Q: A phenylalanine sits on a helix of the target, with acidic side chains a turn away on either side. What are the two proteins?

A: The target is the ferric uptake regulation protein from Ectothiorhodospiraceae, and its partner is a 94-residue helical minibinder. All structures and binding effects here are computed predictions, and none is measured.

Q: These are the starting sequences.

Target: MQADEQTQFAAADRIIAMLREHSITPTQPRVLIGGLLFRGPQHFSADQVLAGLGAAGREVSRATVYNTLGLFAERGLLREVVVDPSRLFYDTNVDPHHHIFHTDTGVLEDIATDQVGLTAFPMLPAHLRMEGVDIIIRVSDRMNSPESGASLPTMD

Binder: SRRRGRLMSRKEIVKRVRKLIKEIRKENKDNEKIQRLLDRLEKAVDKLEKADEEEARKYISEIRFFIILLMMRVNNDELFRLGLEIAEALKAMQ

This is the structural model for those sequences.
């Protein structure tokens, strides 16, 4: 991959400005991570960010990636998406929305808020404010057939 | 804001960038793309050193440009910090 120098400068400069707007002190690893996140797919796990940095020939420790993603989420640049207790994704779309999670591939997809809803919803006590509802639809590929051949069954 | 107490002079920019150029050249001897970027940065530094006040902002902007390109290719905390300090110096020159 080769990008024009002006494009590379503008991208990095834009990330620096974005970090400052969200009260994040720019550092080299934070700018590198931001550059990866805000150019590509909308969802990442920490492991996917590590893999992406490695593919670009940049060494950033796992701890630095975890801390940076957490900081970005804390300051509103990312939204955390908890798929299960052991999996955390980060989403560059910070507006409320829902997801489809592919359990066989680990892929997370967006669903617009109006494409899915609850038909039943408990009345909340008056002292509580609803902060949001997150719906995750878990799917896998139906192509998990034990046999793909055209053989006829044996008869007895 | 503590802008006044933390702004770099031209002489400080020239000195610090030349020091970083030397370090990065040593650490990246076999990388022709980085060496060419360092050559271009060094030329911008040489121009800044000879510049009058009217032209200084132009060459400081060029130096920042090459520092940003380099920081995307090398791991050097001082390079990145210097880039941020130069951005502050540019703001003060307006």
């Amino acid at each position: 991959m080769q990008a024009d120098e002006q494009t590379q400068f503008a991208a990095a400069d834009r990330i620096i400005a974005m970090l400052r707007e969200h009260s994040i002190t720019p550092t080299q690893p934070r700018v590198l991570i931001g550059g990866l996140l805000f150019r590509g797919p909308q969802h990442f796990s920490a492991d996917q960010v590590l893999a992406g940095l490695g593919a670009a020939g940049r060494e950033v420790s796992r701890a630095t990636v975890y801390n940076t993603l957490g900081l970005f989420a804390e300051r509103g640049l990312l939204r955390e998406v908890v798929v299960d207790p052991s999996r955390l994704f980060y989403d560059t779309n910070v507006d409320p929305h829902h997801h489809i999670f592919h359990t066989d591939t680990g892929v997370l997809e967006d669903i617009a808020t109006d494409q899915v809803g609850l038909t039943a919803f408990p009345m909340l006590p008056a002292h509580l404010r609803m902060e949001g509802v997150d719906i995750i639809i878990r799917v896998s590929d139906r192509m998990n057939s034990p046999e793909s051949g055209a053989s006829l069954p044996t008869m007895d | 804001s503590r802008r006044r107490g933390r702004l770099m002079s031209r002489k400080e920019i020239v000195k610090r960038v030349r020091k970083l150029i030397k370090e990065i050249r040593k650490e990246n001897k076999d990388n022709e793309k980085i060496q060419r970027l360092l050559d271009r940065l060094e030329k911008a530094v040489d121009k800044l050193e000879k510049a009058d006040e009217e032209e200084a902002r132009k060459y400081i902007s060029e130096i920042r440009f090459f520092i940003i390109l380099l920081m995307m290719r090398v791991n050097n905390d001082e390079l990145f910090r210097l880039g941020l300090e130069i951005a502050e110096a540019l703001k003060a020159m307006q």

Each step alters the parent, the best binder so far. What does R73E do, in the binder's third helix?

A: Computed binding hardly moves, so the parent stays. Arg73 hydrogen-bonds to target Gln8, whereas glutamate only grazes target Arg58, and binder Met72 loses contact with target Ala12. The hydrogen bond appears dispensable.

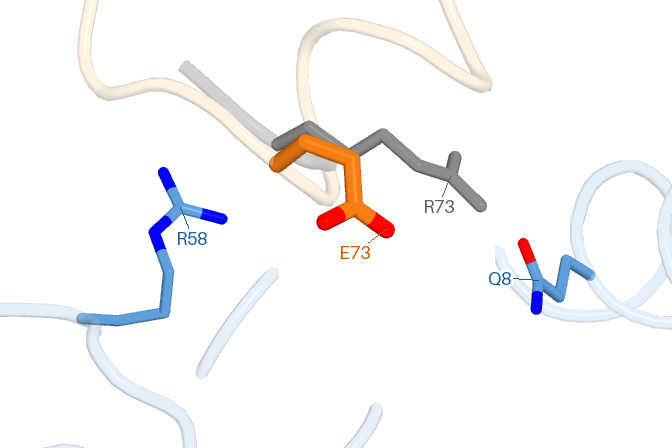
R73E beside target Gln8 and Arg58, with the old side chain gray, the new one orange and target residues blue. Each close-up shows one of several predicted models, with close polar atoms joined by dashes; only those that persist from model to model count as bonds in the text.

Q: And R64G with M71I, in the same helix?

A: The pair is far less likely to bind, by the model, and is dropped. Arg64 forms a salt bridge with target Asp13, while Met71 touches target Val31 and hydrogen-bonds through its backbone to Gln28. The variant has no reliable placement. Glycine removes the charge and can loosen a helix, but this step cannot separate the substitutions.

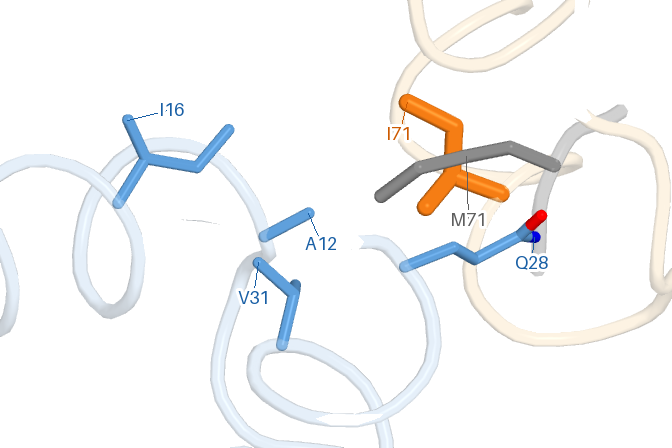
M71I with target Ala12, Ile16, Gln28 and Val31.

Q: What about M72S, also in helix 3?

A: It is predicted to impair binding severely and is discarded. Met72 rests against target Ala12 and Leu32, with a backbone hydrogen bond to Arg58. Serine yields no dependable complex, probably because it is too short and polar for that hydrophobic patch.

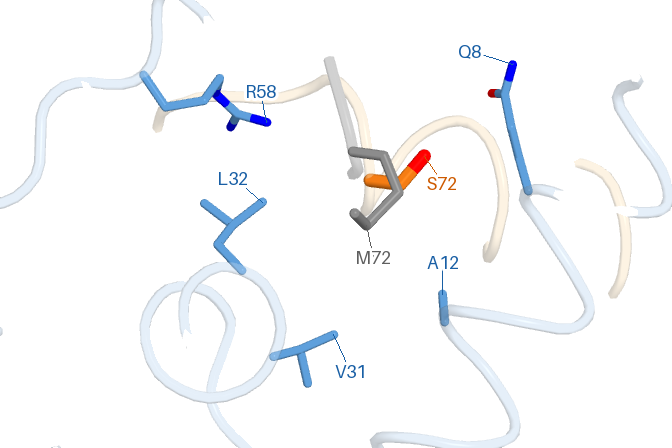
M72S overlaid on the parent's pose, near target Ala12, Val31, Leu32 and Arg58.

Q: How does F80H fare, in helix 4?

A: Computed binding goes down sharply, so Phe80 stays. Its ring covers target Pro26, Thr27, Gln28 and Val31. With histidine the model cannot settle on an arrangement, suggesting that a smaller, more polar ring is a poor substitute.

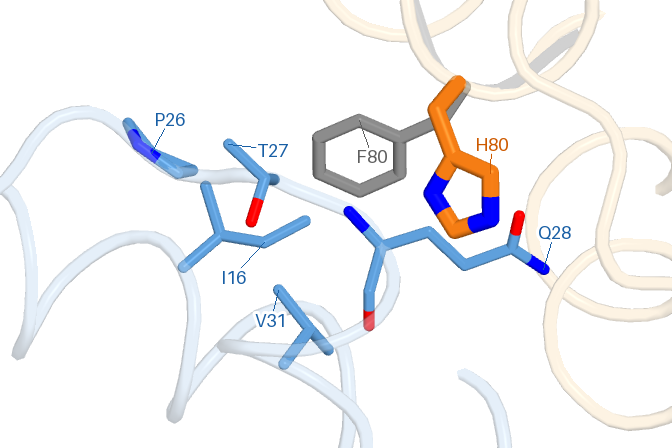
F80H overlaid on the parent's pose, near target Pro26, Thr27, Gln28 and Val31.

Q: What happens with F65Y and L69A, a turn apart in helix 3?

A: This is a much poorer predicted binder, and neither is kept. Both original residues lie against target Glu5 and Phe9, the helix's phenylalanine, and Phe65 also reaches Gln6. The variant's position is uncertain. Tyrosine's added hydroxyl, alanine's smaller surface or both could be responsible.

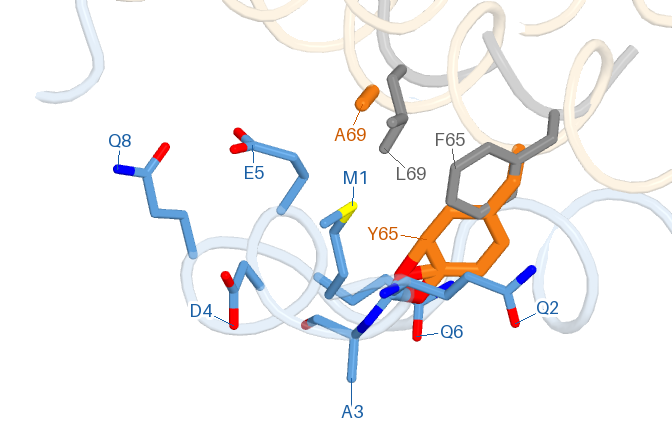
F65Y and L69A near target Met1, Glu5, Gln6 and Gln8.

Q: And R73K?

A: Expected affinity is essentially unchanged, and the parent stands. Lysine keeps the charge but trades the hydrogen bond to target Gln8 for glancing contacts with Gln8 and Arg58. The position seems to tolerate either charge.

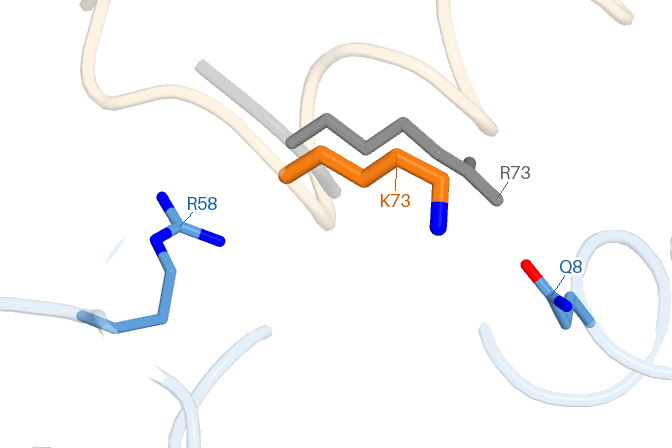
R73K beside target Gln8 and Arg58.

Q: What does R64H do?

A: It is expected to reduce affinity and is set aside. Histidine leans on target Phe9, and binder Leu84 gains contact with target Ile16, but the bridge to Asp13 disappears. A short, mostly neutral side chain apparently cannot replace arginine's long, charged one.

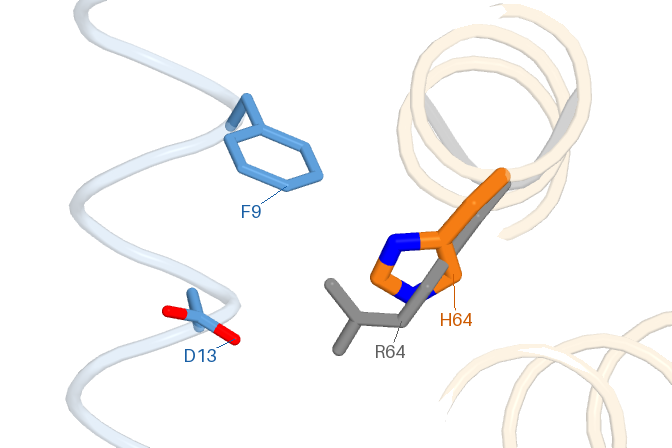
R64H with target Phe9 and Asp13.

Q: How about F65L?

A: Computed binding goes down steeply, so Phe65 remains. Leucine still meets target Phe9 but misses Glu5 and Gln6. Binder Met71 gains packing against target Gln28, while Met72 loses Ala12. Hydrophobicity alone seems insufficient here, and the ring's breadth may matter.

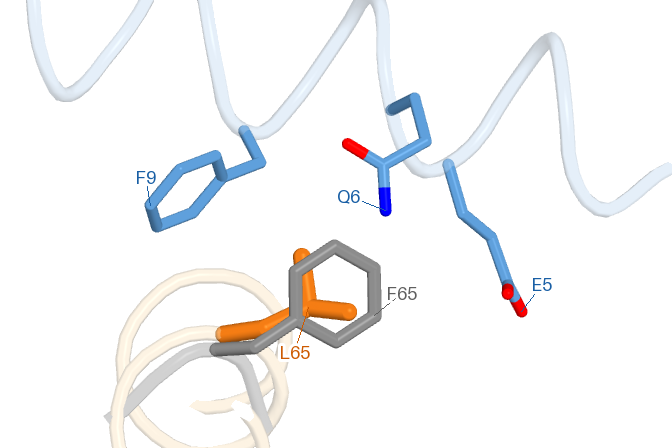
F65L with target Glu5, Gln6 and Phe9.

Q: And F65P together with N75D, in the loop after helix 3?

A: They are predicted to impair binding and are not adopted. Proline touches target Met1 and Phe9, losing Glu5 and Gln6. Asn75's hydrogen bond to target Arg58 gives way to an aspartate that only brushes Gln28. Proline usually strains a helix, and the contacts do not explain why this pair fares less badly than F65L.

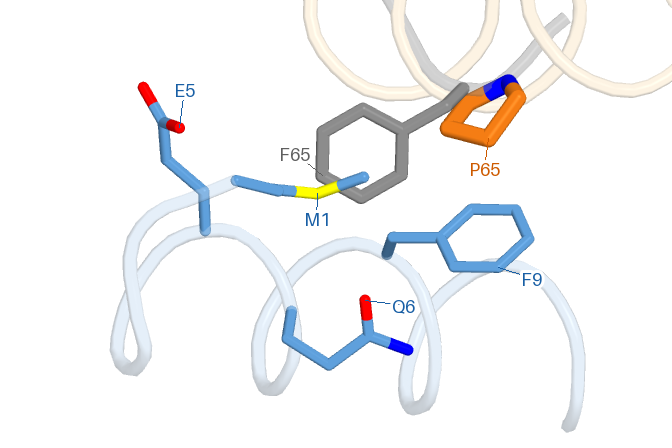
F65P with target Met1, Glu5, Gln6 and Phe9.

Q: What does M71I do alone?

A: Computed binding goes up, and this becomes the parent. Isoleucine keeps the backbone hydrogen bond to target Gln28 and loses the Val31 contact, so the contacts offer no clear reason for the gain. The result does point to R64G as the likely trouble in the earlier pair.

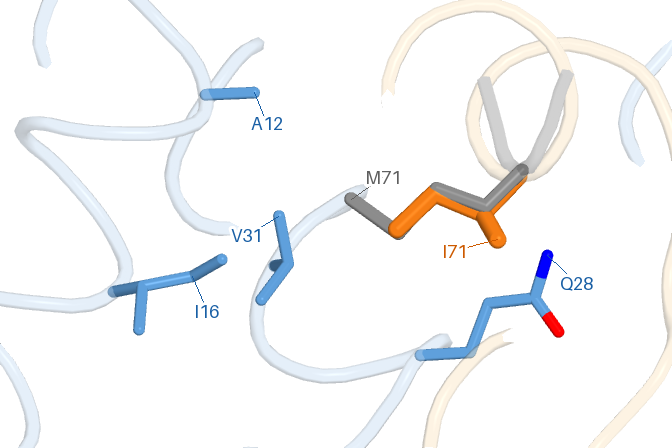
M71I with target Ala12, Ile16, Gln28 and Val31.

Q: What about I68V in helix 3, with V74S in the following loop?

A: The pair is expected to enhance affinity, and both join M71I in the parent. Valine keeps isoleucine's contact with target Phe9. Ser74 barely reaches target Gln28, giving up Val74's backbone hydrogen bonds to Gln28 and Arg58.

Nearby, binder Leu69 gains target Gln8, and Met72 gains Val31 and a backbone hydrogen bond to Gln28. Binder Asn76 loses its bond to Gln28 and Phe80 loses Val31, while Lys91 no longer sits close to the like-charged target Arg20. Smaller side chains may let the binder settle differently, but neither substitution can be credited alone.

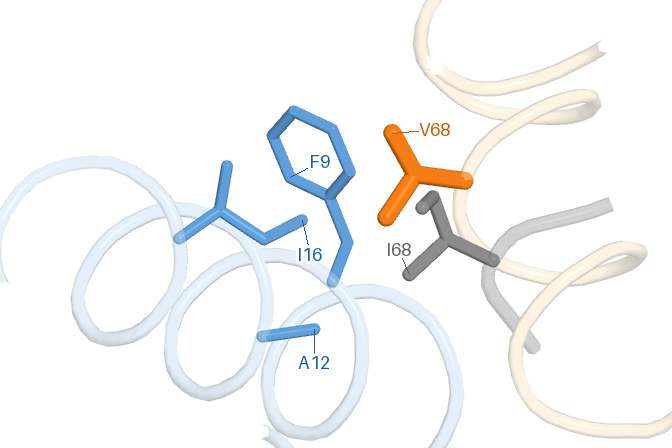
I68V with target Phe9, Ala12 and Ile16.

Q: How do R40Y in helix 2 and K91H in helix 4 fare?

A: By the model, this variant is much less likely to bind, and the parent is retained. Arg40 pairs with target Glu5, and Lys91 now pairs with Asp13. Neither replacement holds a lasting contact. Losing two salt bridges is a plausible cause, though their shares are unknown.

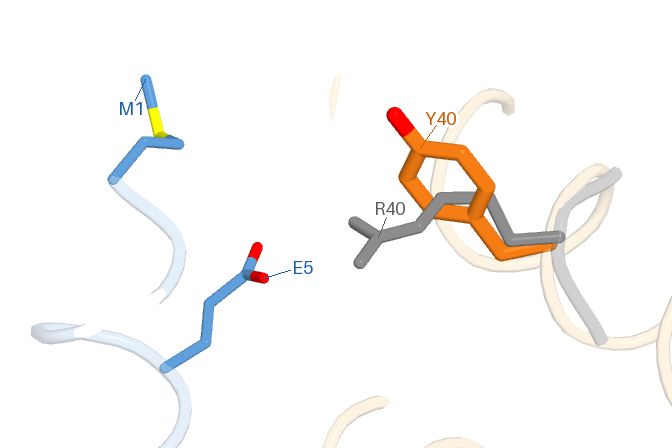
R40Y with target Met1 and Glu5.

Q: And L69Q in helix 3 with L84F in helix 4?

A: Predicted binding falls a long way, so both leucines stay. Leu69 lies against target Glu5, Gln8 and Phe9, and Leu84 against Ile16 and Pro26. No trustworthy complex emerges. Glutamine may be too polar, phenylalanine too bulky, or both.

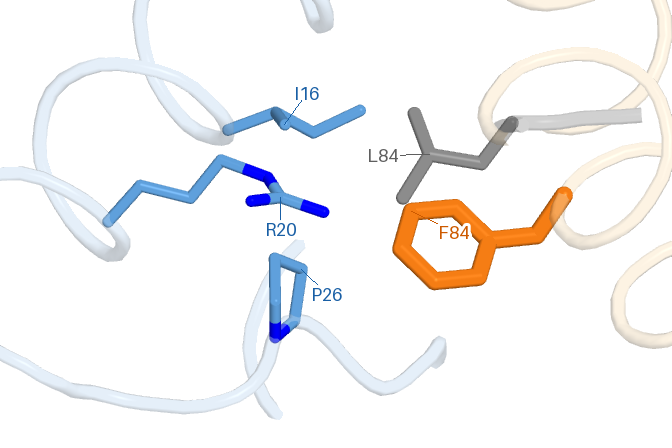
L84F with target Ile16, Arg20 and Pro26.

Q: What of R64L with E88N, in helices 3 and 4?

A: The result is a far poorer predicted binder and is dropped. In the parent, Arg64 touches target Phe9 and bridges to Asp13, while Glu88 bridges to Arg20. Neutral replacements cannot form either salt bridge, which may be why the model finds no convincing fit.

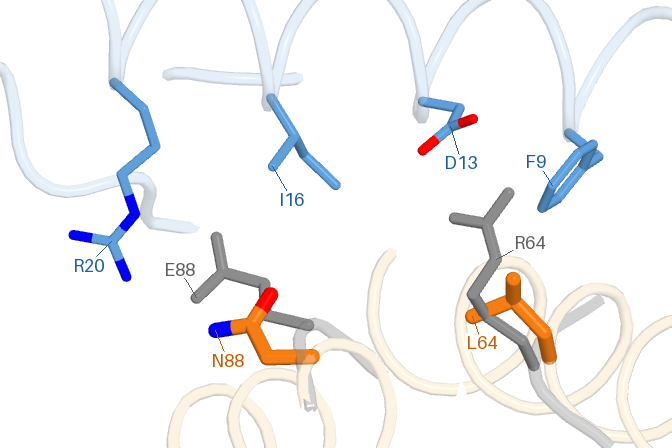
E88N and R64L overlaid on the parent's pose, near target Phe9, Asp13, Ile16 and Arg20.

Q: What do R2Y and S9T do, near the binder's N-terminus?

A: They leave computed binding about level and are not carried forward. Neither loop position engages the target steadily before or after, which probably explains the indifference.

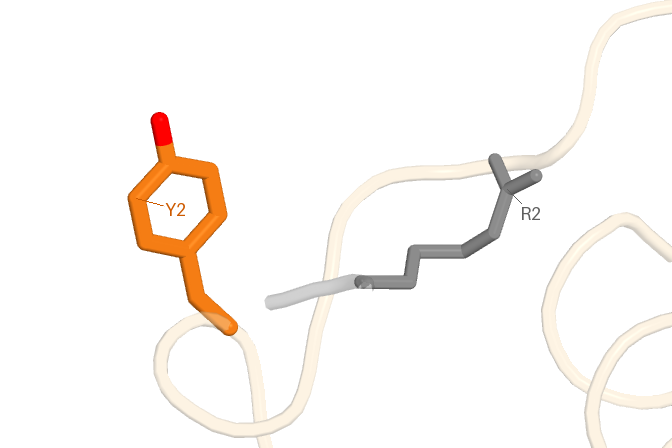
R2Y with the parent laid onto the variant's pose, and no target residue close enough to draw.

Q: And F80S with E88W, both in helix 4?

A: Together they are predicted to impair binding greatly, and the parent stays. Phe80 covers target Pro26, Thr27 and Gln28, and Glu88 pairs with Arg20. Serine removes the ring, tryptophan replaces the charge with bulk, and the binder has no credible placement. This fits the F80H result, but the cost of E88W is not isolated.

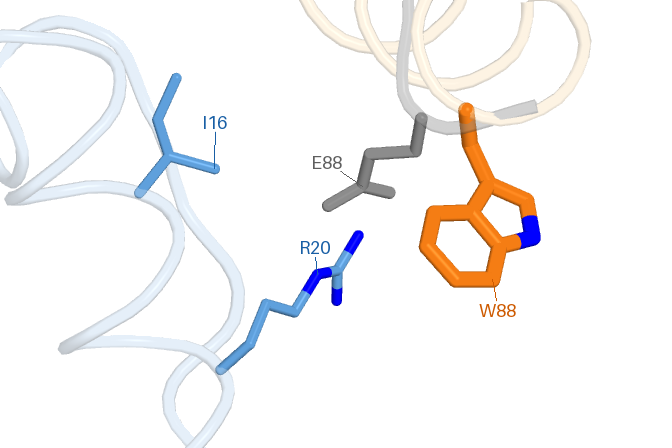
E88W overlaid on the parent's pose, near target Ile16 and Arg20.

Q: Which design is best overall?

A: The one carrying I68V, M71I and V74S. It is a far better predicted binder than the start, and its interface is modelled with confidence.

Final binder: SRRRGRLMSRKEIVKRVRKLIKEIRKENKDNEKIQRLLDRLEKAVDKLEKADEEEARKYISEIRFFIVLLIMRSNNDELFRLGLEIAEALKAMQ

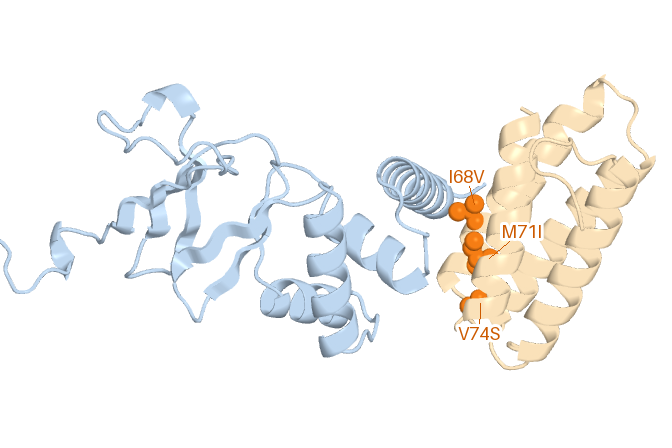
The final complex, with the target pale blue, the binder pale orange and the side chains that differ from the start as orange spheres.

Q: What does this target want from a binder?

A: The predictions favor a hydrophobic center bordered by complementary charges. Binder Phe65, Val68 and Leu69 surround target Phe9, with phenylalanine preferred at 65. Met72 supplies a long nonpolar side chain for target Ala12, Val31 and Leu32. Phe80 covers the target's Pro26 loop, with Leu84 alongside on Ile16. Isoleucine is favored at 71, and Val68 and Ser74 are supported as a pair.

Around that center, binder Arg64 and Lys91 meet target Asp13, Arg40 meets Glu5, and Glu88 meets Arg20. Only Arg64 is tested alone among these. Binder position 73 tolerates either charge, and positions 2 and 9 appear to matter little. The predictions argue against shrinking Phe65, putting smaller polar residues at 72 or 80, and neutralizing the salt bridges.